Antibody Fv variants against a bacterial DUF4258 domain-containing protein

This site on a bacterial DUF4258 domain-containing protein posed a problem of mixed chemistry. A binder had to cover aromatic and aliphatic side chains while accommodating the acids and arginines around them, which are costly to take out of water without a partner.

Target sequence: MKTALDLRSIDWERHVLERLLQRSIPREAVIEVLKIGECIEDYPDDRPFPSGLFLGWHGGKPLHVVVALNELAPRLFIITAYEPDLKHFEPDFRTRRGQ

Starting Fv: VH: EVQLVESGGGLVQPGRSLRLSCTASGFTFSSYNMSWVRQAPGKGLEWVAEIENRKPGYHTEYAESVKGRFTISRDDSKSIVYLQMNSLRTEDTALYYCTRIGIMYVPLLPKLAYTMDVWGKGTTVTVSS VL: DIQMTQSPSSVSASVGDRVTITCRASQSINHSLNWYQQKPGKAPKLLIYAASTLQSGVPSRFSGSGSGTDFTLTISSLQPEDFASYFCQQYDEIARTFGGGTKVEME

Predicted starting complex, target first:
């Protein structure tokens, strides 16, 4: 996973950028979460590439980033990013509620 | 065998409500985004709603024509997607398909593509006085 | 939402004919376009994704081209099983809008 997180090659698809804009999440915040954030869930069997959920913070607010990694290229694909809510996560924003 | 089976369609009067169900089998349901697409008699396809999988926390999106009236939801423990349809109108009359959103890699771009790679057979909703 | 304009609405053709269907987006969608086939009484089936990539199991007589706003589906030599309706769909934005469809019917 460590080498899977090489941040030099990040792909930004338009619908992801549109979603970031709608959610007022700057690209810099997403990059920061991938650099210094914590991988809180790992999905090694995801298709087409393995993926992970990262937790970090920007401006005092929690941020979740879902990223997929093509290890062969290498390239990172940002799948989505969002501010986690307390309906679905405990206040630590790493533990899913009731599930 | 990957399969989607819709149910819950029927004849209802305008202003009434109906809930559609889509039962999934043959794949890891919780890993996929799911969608509803409808087709009015003799007409084309219209995207209705989409719900994200567990990973990003089940976010939803809706077509403008149904926003505020329809609610998509899912139960990953039962592998079921729902479409709650409130305040039904005659223009909601259609065959409603459940679809799975597949993600494909396209090396030459290189980009991810988002597809509707599995479809159910649909369930018919008729809204008529 | 991005509007998808498909033309023609119908085509009368014979087995062996080359059939071309076009789809125009209201704004650039780069390569974010899928094509679906729907035979009478059946659910749609994915044919092509990312404008030009054939889905597994789709015959090579089907091809897709285009980028930006103008896209084309071509059937190089129409077969009896190809009489169907065809729909384009964009996935560049969150809403996944479809074109109005093209019905390919026997002449």
């Amino acid at each position: 996973m460590k080498t899977a997180l090489d941040l030099r090659s990040i792909d930004w698809e338009r619908h992801v950028l549109e979603r970031l804009l709608q959610r007022s999440i700057p690209r810099e915040a997403v990059i920061e979460v991938l650099k210094i954030g914590e991988c809180i869930e790992d999905y090694p069997d995801d298709r087409p590439f393995p993926s992970g959920l990262f937790l970090g913070w920007h401006g005092g607010k929690p941020l979740h980033v879902v990223v997929a990694l093509n290890e062969l290229a290498p390239r990172l694909f940002i799948i989505t990013a969002y501010e986690p809510d307390l309906k679905h996560f405990e206040p630590d924003f790493r533990t899913r509620r009731g599930q | 065998e990957v399969q989607l089976v819709e149910s819950g369609g029927g004849l209802v009067q305008p202003g009434r409500s109906l809930r559609l169900s889509c039962t999934a089998s043959g794949f890891t349901f919780s890993s996929y985004n799911m969608s509803w697409v409808r087709q009015a008699p003799g007409k084309g396809l219209e995207w209705v709603a989409e719900i994200e999988n567990r990973k990003p926390g089940y976010h939803t999106e809706y077509a403008e024509s149904v926003k505020g009236r329809f609610t998509i939801s899912r139960d990953d423990s039962k592998s079921i997607v729902y479409l709650q349809m409130n305040s039904l109108r005659t223009e909601d009359t259609a065959l409603y398909y459940c679809t799975r959103i597949g993600i494909m890699y396209v090396p030459l771009l290189p980009k991810l593509a988002y597809t509707m790679d599995v479809w159910g057979k649909g369930t018919t909703v008729t809204v008529s006085s | 939402d991005i509007q998808m304009t498909q033309s023609p609405s119908s085509v009368s053709a014979s087995v062996g004919d080359r059939v071309t269907i076009t789809c125009r987006a209201s704004q650039s969608i780069n390569h974010s376009l899928n094509w679906y086939q729907q035979k009478p009484g059946k659910a749609p089936k994915l044919l092509i994704y990312a404008a030009s990539t054939l889905q597994s199991g789709v015959p090579s007589r089907f091809s897709g081209s285009g980028s930006g706003t103008d896209f084309t589906l071509t059937i190089s030599s129409l077969q009896p099983e190809d009489f169907a309706s065809y729909f384009c769909q964009q996935y560049d934005e969150i809403a996944r809008t479809f074109g109005g469809g093209t019905k390919v019917e026997m002449e």

All complexes were modelled, so structures and binding outcomes alike were predictions rather than measurements. Numbering is sequential along each chain. Binder residues are marked VH or VL, and unmarked residues belong to the target. The starting Fv served as the first lead.

In round 1, the variant with VH Gly57 to Trp and VL Glu93 to Asn showed far poorer predicted binding than the current lead. The glycine had lain at the edge of Tyr82 and His88, and the glutamate near the like-charged Glu18. The variant could not be placed reliably, but an indole may have been too much for this part of CDR-H2.

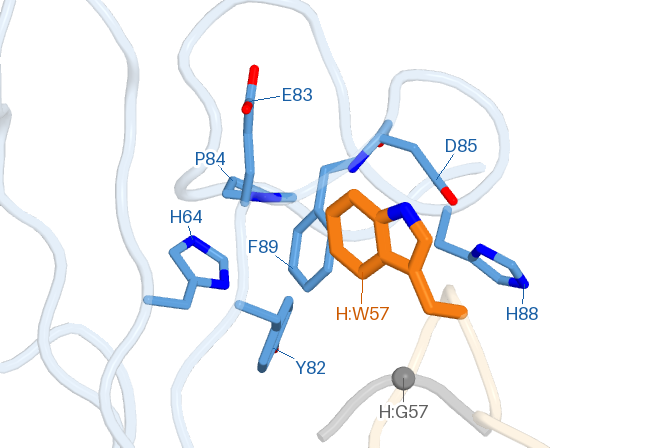
VH Gly57 to Trp, overlaid on the lead's pose near Tyr82 and His88, with the old side chain gray, the new one orange and target residues blue. Throughout, dashed lines are the polar contacts of just the one model drawn; the text counts only contacts that most of the models share.

Once VH Glu52 to Leu and VH Gly57 to Ser were made in round 2, the modelled interaction was severely undermined. No dependable pose emerged. Leucine could not keep the salt bridge from VH Glu52 to Arg19, though losing the glycine may also have mattered.

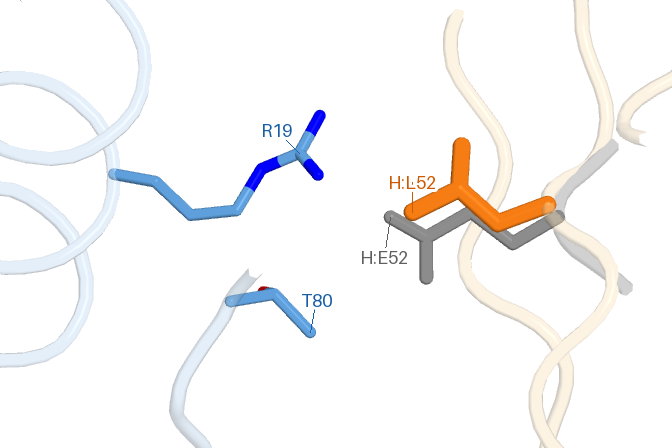
VH Glu52 to Leu, overlaid on the lead's pose near Arg19 and Thr80.

Round 3 set VH Ile103 to Leu against the current lead, and the prediction was a tie. Isoleucine had rested on Pro48, whereas leucine only grazed Arg47, Pro48 and Ile79. VH Leu112 gained packing against Pro48, perhaps compensating.

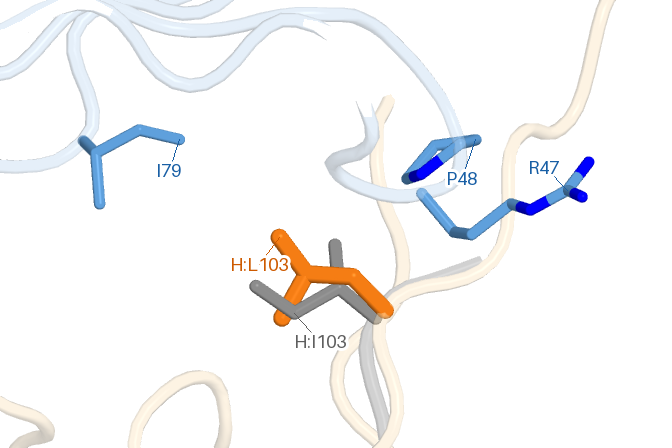
VH Ile103 to Leu beside Arg47, Pro48 and Ile79.

Round 4 flagged VH Gly57 to Asn with VL Ile29 to Met as far looser than the current lead in the prediction. VL Ile29 had made no lasting target contact, and the variant's placement was uncertain. Glycine allows backbone angles that most residues resist, which CDR-H2 may have needed.

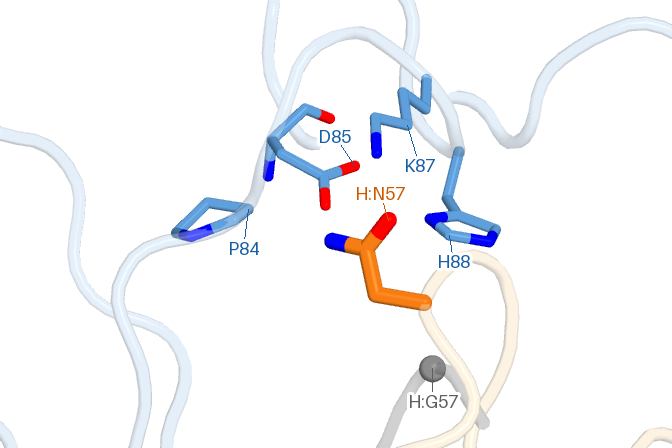
VH Gly57 to Asn, overlaid on the lead's pose near Pro84, Asp85 and His88.

Predicted affinity after VH Gly57 to Asn and VL Ile94 to Leu, in round 5, stood far below that of the current lead. The isoleucine had lain against Glu18 and Arg19; the new contacts could not be trusted. All four variants lacking VH Gly57 had fared badly, implicating the glycine, although each carried a second replacement.

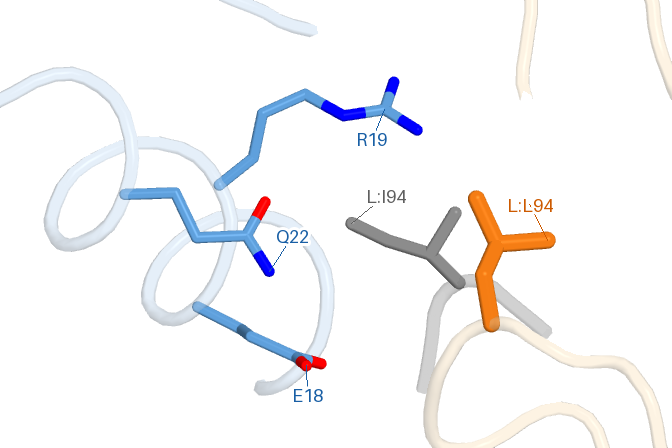
VL Ile94 to Leu, overlaid on the lead's pose near Glu18, Arg19 and Gln22.

In round 6, the binder with VH Lys111 to Gln and VH Tyr114 to Lys was expected to bind far less avidly than the current lead. VH Lys111 had skimmed Asp11, Trp12, Glu13 and Phe77, while the tyrosine had leaned on His15. With no reliable pose, losing a positive charge near acids and losing a ring against histidine were both plausible causes.

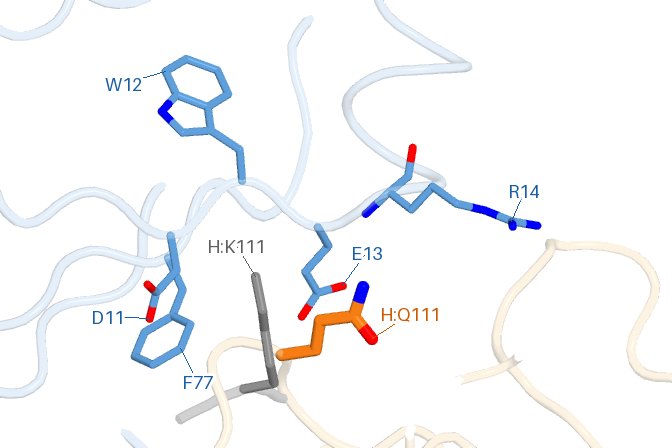
VH Lys111 to Gln beside Asp11, Trp12, Glu13 and Phe77.

The round 7 variant, VH Ile103 to Phe with VH Leu112 to Tyr, showed much poorer computed binding. The isoleucine had covered Pro48, and the leucine had met Phe49 and Phe77 while its backbone hydrogen-bonded to Glu13. Two added rings may have crowded this nonpolar patch, but the model was too uncertain to show it.

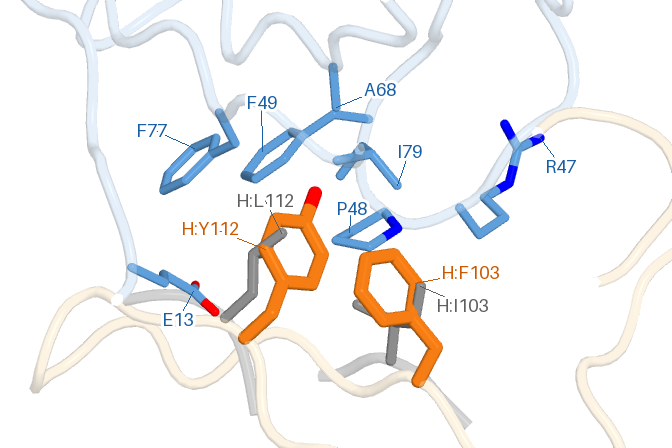
VH Leu112 to Tyr and VH Ile103 to Phe near Pro48, Phe49 and Phe77.

Once VH Arg54 to Glu was made in round 8, the predicted interaction stayed about as strong as in the current lead. The reversal gave up a salt bridge to Glu41 but turned a like-charge approach to Arg96 into a new bridge, keeping the packing and backbone hydrogen bond there. The trade apparently balanced.

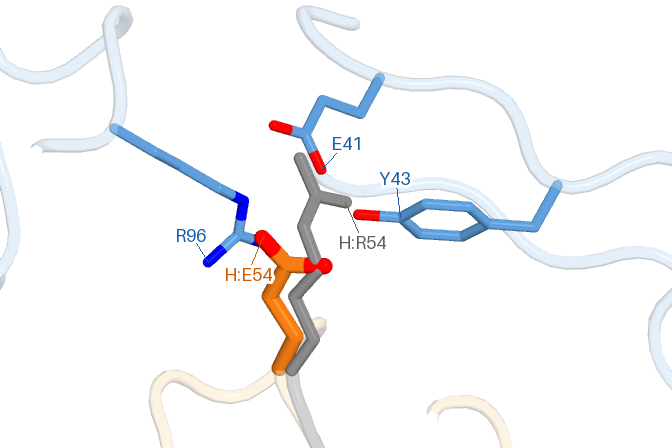
VH Arg54 to Glu beside Glu41, Tyr43 and Arg96.

VH Tyr105 to Phe versus the current lead, in round 9, was a predicted tie. Both rings sat against Pro48, Phe49 and Phe77, suggesting that the hydroxyl added little in this background. The starting Fv remained the lead.

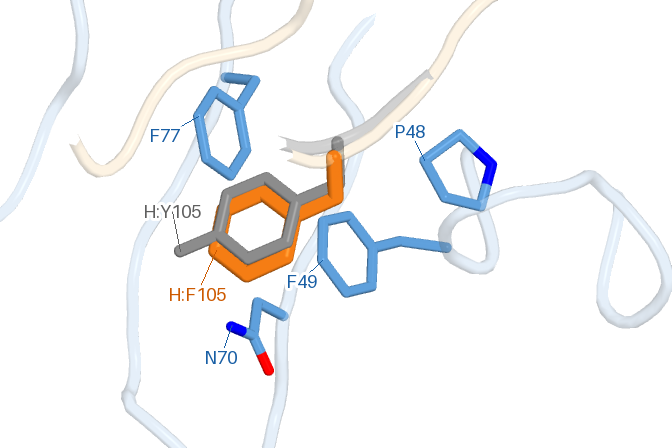
VH Tyr105 to Phe among Pro48, Phe49, Asn70 and Phe77.

Round 10 flagged VH Pro110 to Asn as far tighter than the current lead in the model. Asparagine kept proline's packing against Arg75 and added a backbone hydrogen bond to it. VH Lys111 gained a salt bridge to Glu13, though it also neared the like-charged Arg75. VL Ile94 gained contact with His15, and VH Leu112 lost its backbone bond to Glu13. Removing proline frees a backbone NH and loosens the chain, which probably let CDR-H3 settle better. The replacement was carried forward.

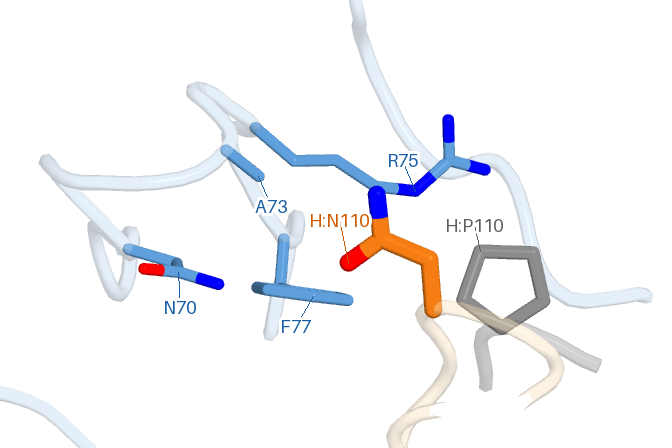
VH Pro110 to Asn beside Asn70, Ala73, Arg75 and Phe77.

Computed affinity after VL Glu93 to Gln, in round 11, stood level with that of the current lead. The amide removed a negative charge near Glu18 but only brushed Arg14, His15 and Glu18, so that repulsion was probably mild.

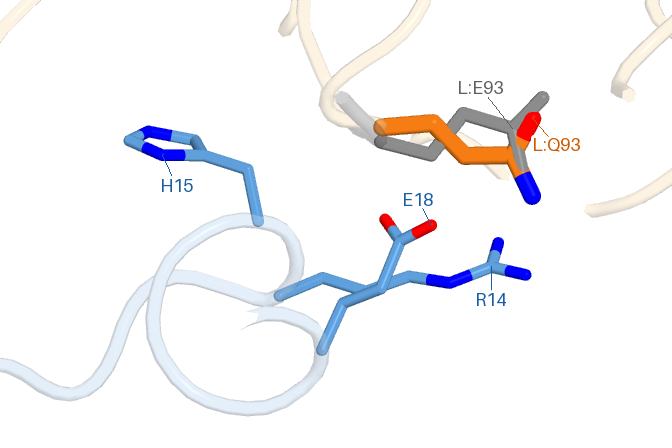
VL Glu93 to Gln beside Arg14, His15 and Glu18.

In round 12, the binder with VH Tyr105 to Trp was expected to bind less avidly than the current lead. In this lead the tyrosine also hydrogen-bonded to Asn70. Tryptophan kept Pro48 and Phe49 but lost both that bond and Phe77, suggesting a poorer fit for the larger ring.

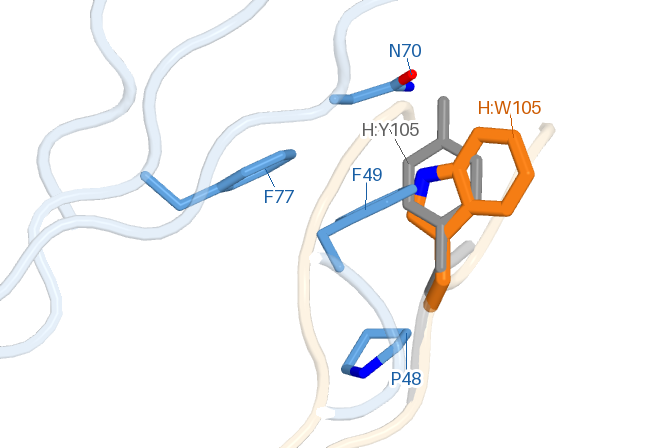
VH Tyr105 to Trp among Pro48, Phe49, Asn70 and Phe77.

The round 13 variant, VH Ile103 to Met with VL Ile29 to Leu, showed better predicted binding. The longer, flexible methionine retained Pro48 and reached Ile79, while neither residue at VL position 29 made steady target contact. Wider packing or an indirect effect on CDR-L1 could have helped. Both replacements entered the lead.

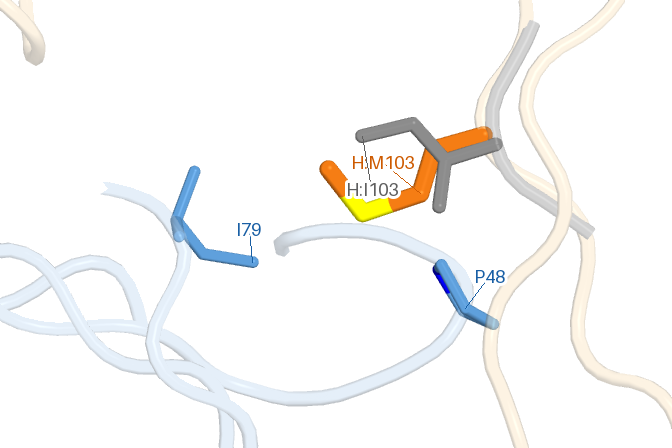
VH Ile103 to Met beside Pro48 and Ile79.

Once VH Pro56 to Glu and VH Met103 to Ile were made in round 14, the modelled interaction was strengthened. Glutamate kept proline's contact with Thr80 and extended to Ile79, while the restored isoleucine drew back to Pro48 alone. VH Lys55 lost a hydrogen bond to Ser51, and VL Asp92 no longer sat near the like-charged Glu13. Glutamate's methylene groups may have taken over the covering of Ile79, but neither replacement was tested alone. Both were kept.

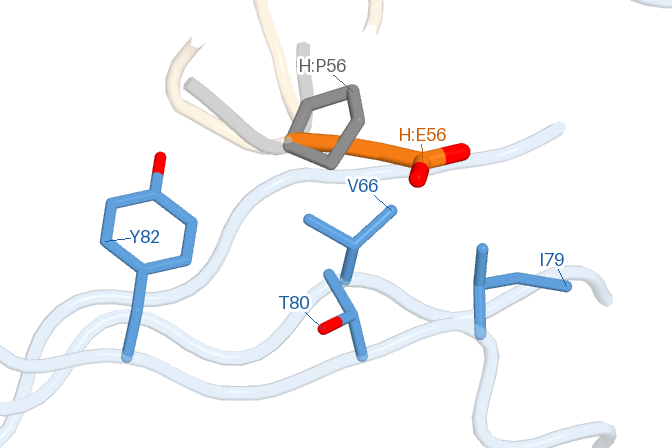
VH Pro56 to Glu beside Val66, Ile79, Thr80 and Tyr82.

Round 15 compared VH Ser31 to Gly plus VL Ser28 to Arg with the current lead and gave a predicted tie. Glycine dropped a marginal contact with Asp46. Arginine kept the hydrogen bond to Arg14, which came from the backbone and so presumably depended little on the side chain.

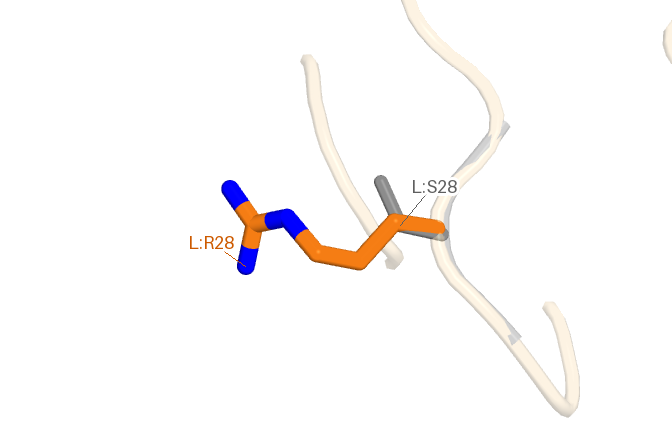
VL Ser28 to Arg, with no target residue close enough to draw.

Round 16 flagged VH Tyr58 to Ser with VH Ile103 to Trp as looser than the current lead in the prediction. Serine lost the ring's contact with His88, and tryptophan left Pro48 for His15. VH Tyr105 came off Phe77, VH Tyr114 came off His15, and VH Arg54 lost its backbone bond to Arg96. New polar links (VH Glu50 with Arg19, VH Lys55 with Ser51, VH Asn110 with Asn70) apparently did not make up for this.

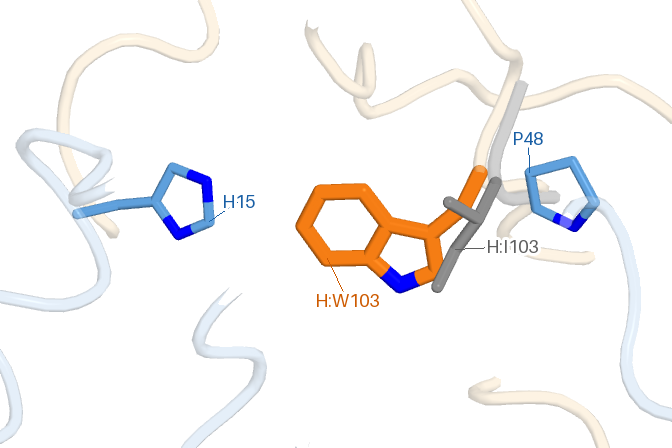
VH Ile103 to Trp beside His15 and Pro48.

Predicted affinity after VH Tyr114 to Val and VL Tyr91 to Phe, in round 17, stood level with that of the current lead. Valine only grazed His15, where tyrosine had packed, and either ring at VL position 91 touched it lightly. VH Tyr105 lost Phe77, but VH Asn110 gained hydrogen bonds to Asn70 and the Ala73 backbone, possibly offsetting the losses.

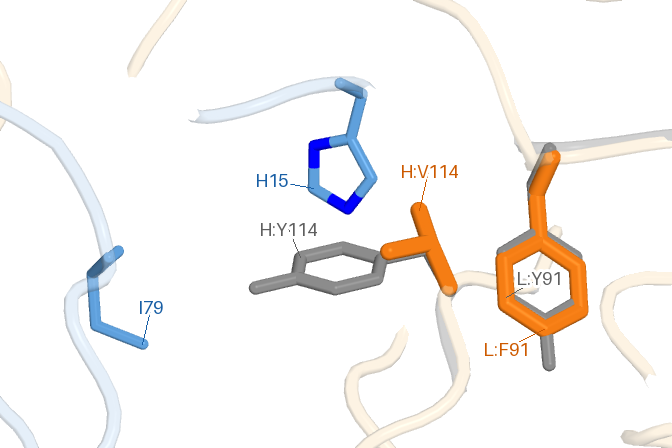
VH Tyr114 to Val and VL Tyr91 to Phe near His15 and Ile79.

In round 18, the binder with VL Asp92 to Ser and VL Ile94 to Val was expected to bind about as avidly as the current lead. Serine surrendered the packing and salt bridge with Arg14 but kept the main-chain bond with His15. Valine retained the backbone bond to Glu18 and the packing against Glu18 and Arg19, and added His15. CDR-L3 may therefore have relied largely on its backbone.

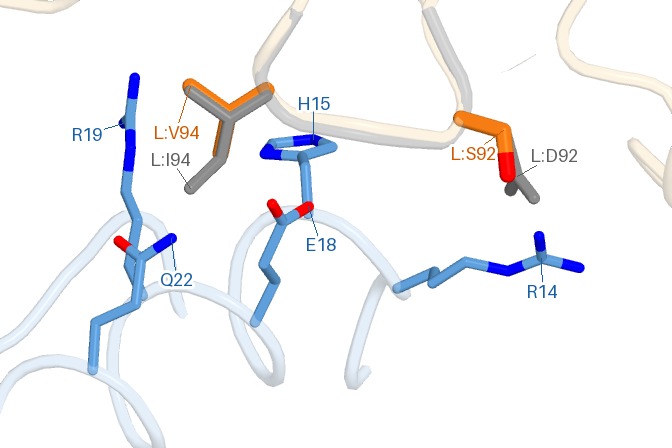
VL Ile94 to Val and VL Asp92 to Ser near Arg14, His15, Glu18 and Arg19.

The best design overall was the round 14 lead, predicted to bind far better than the start. It carried VH Pro56 to Glu, VH Pro110 to Asn and VL Ile29 to Leu.

Final Fv: VH: EVQLVESGGGLVQPGRSLRLSCTASGFTFSSYNMSWVRQAPGKGLEWVAEIENRKEGYHTEYAESVKGRFTISRDDSKSIVYLQMNSLRTEDTALYYCTRIGIMYVPLLNKLAYTMDVWGKGTTVTVSS VL: DIQMTQSPSSVSASVGDRVTITCRASQSLNHSLNWYQQKPGKAPKLLIYAASTLQSGVPSRFSGSGSGTDFTLTISSLQPEDFASYFCQQYDEIARTFGGGTKVEME

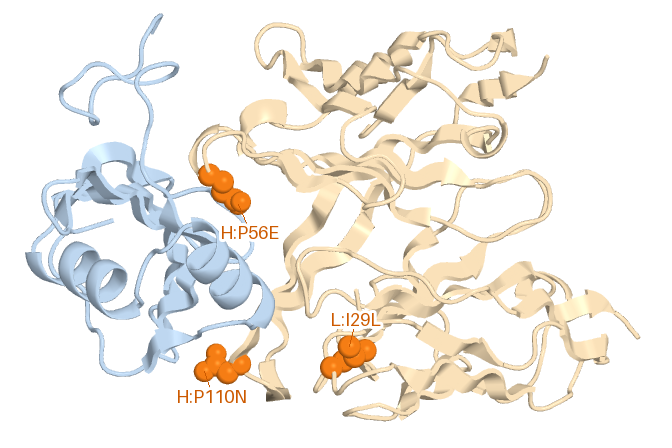
The final complex, with the target pale blue, the binder pale orange and side chains differing from the start as orange spheres.

The predictions favored moderately sized nonpolar cover for Pro48, Phe49 and Phe77: an aliphatic residue at VH position 103, Tyr or Phe at VH position 105, and VH Leu112. Beside these, they favored VH Asn110 over proline against Arg75, with VH Lys111 facing Asp11 and Glu13. In the favored CDR-H2, VH Glu52 paired with Arg19 and Arg23, VH Lys55 paired with Asp46, and VH Glu56 lay on Ile79 and Thr80. VL positions 28, 92 and 94 supplied backbone hydrogen bonds and tolerated some side-chain change. The predictions argued against Trp at VH position 105 and, from paired replacements only, against aromatic residues at VH position 103 or the loss of VH Gly57.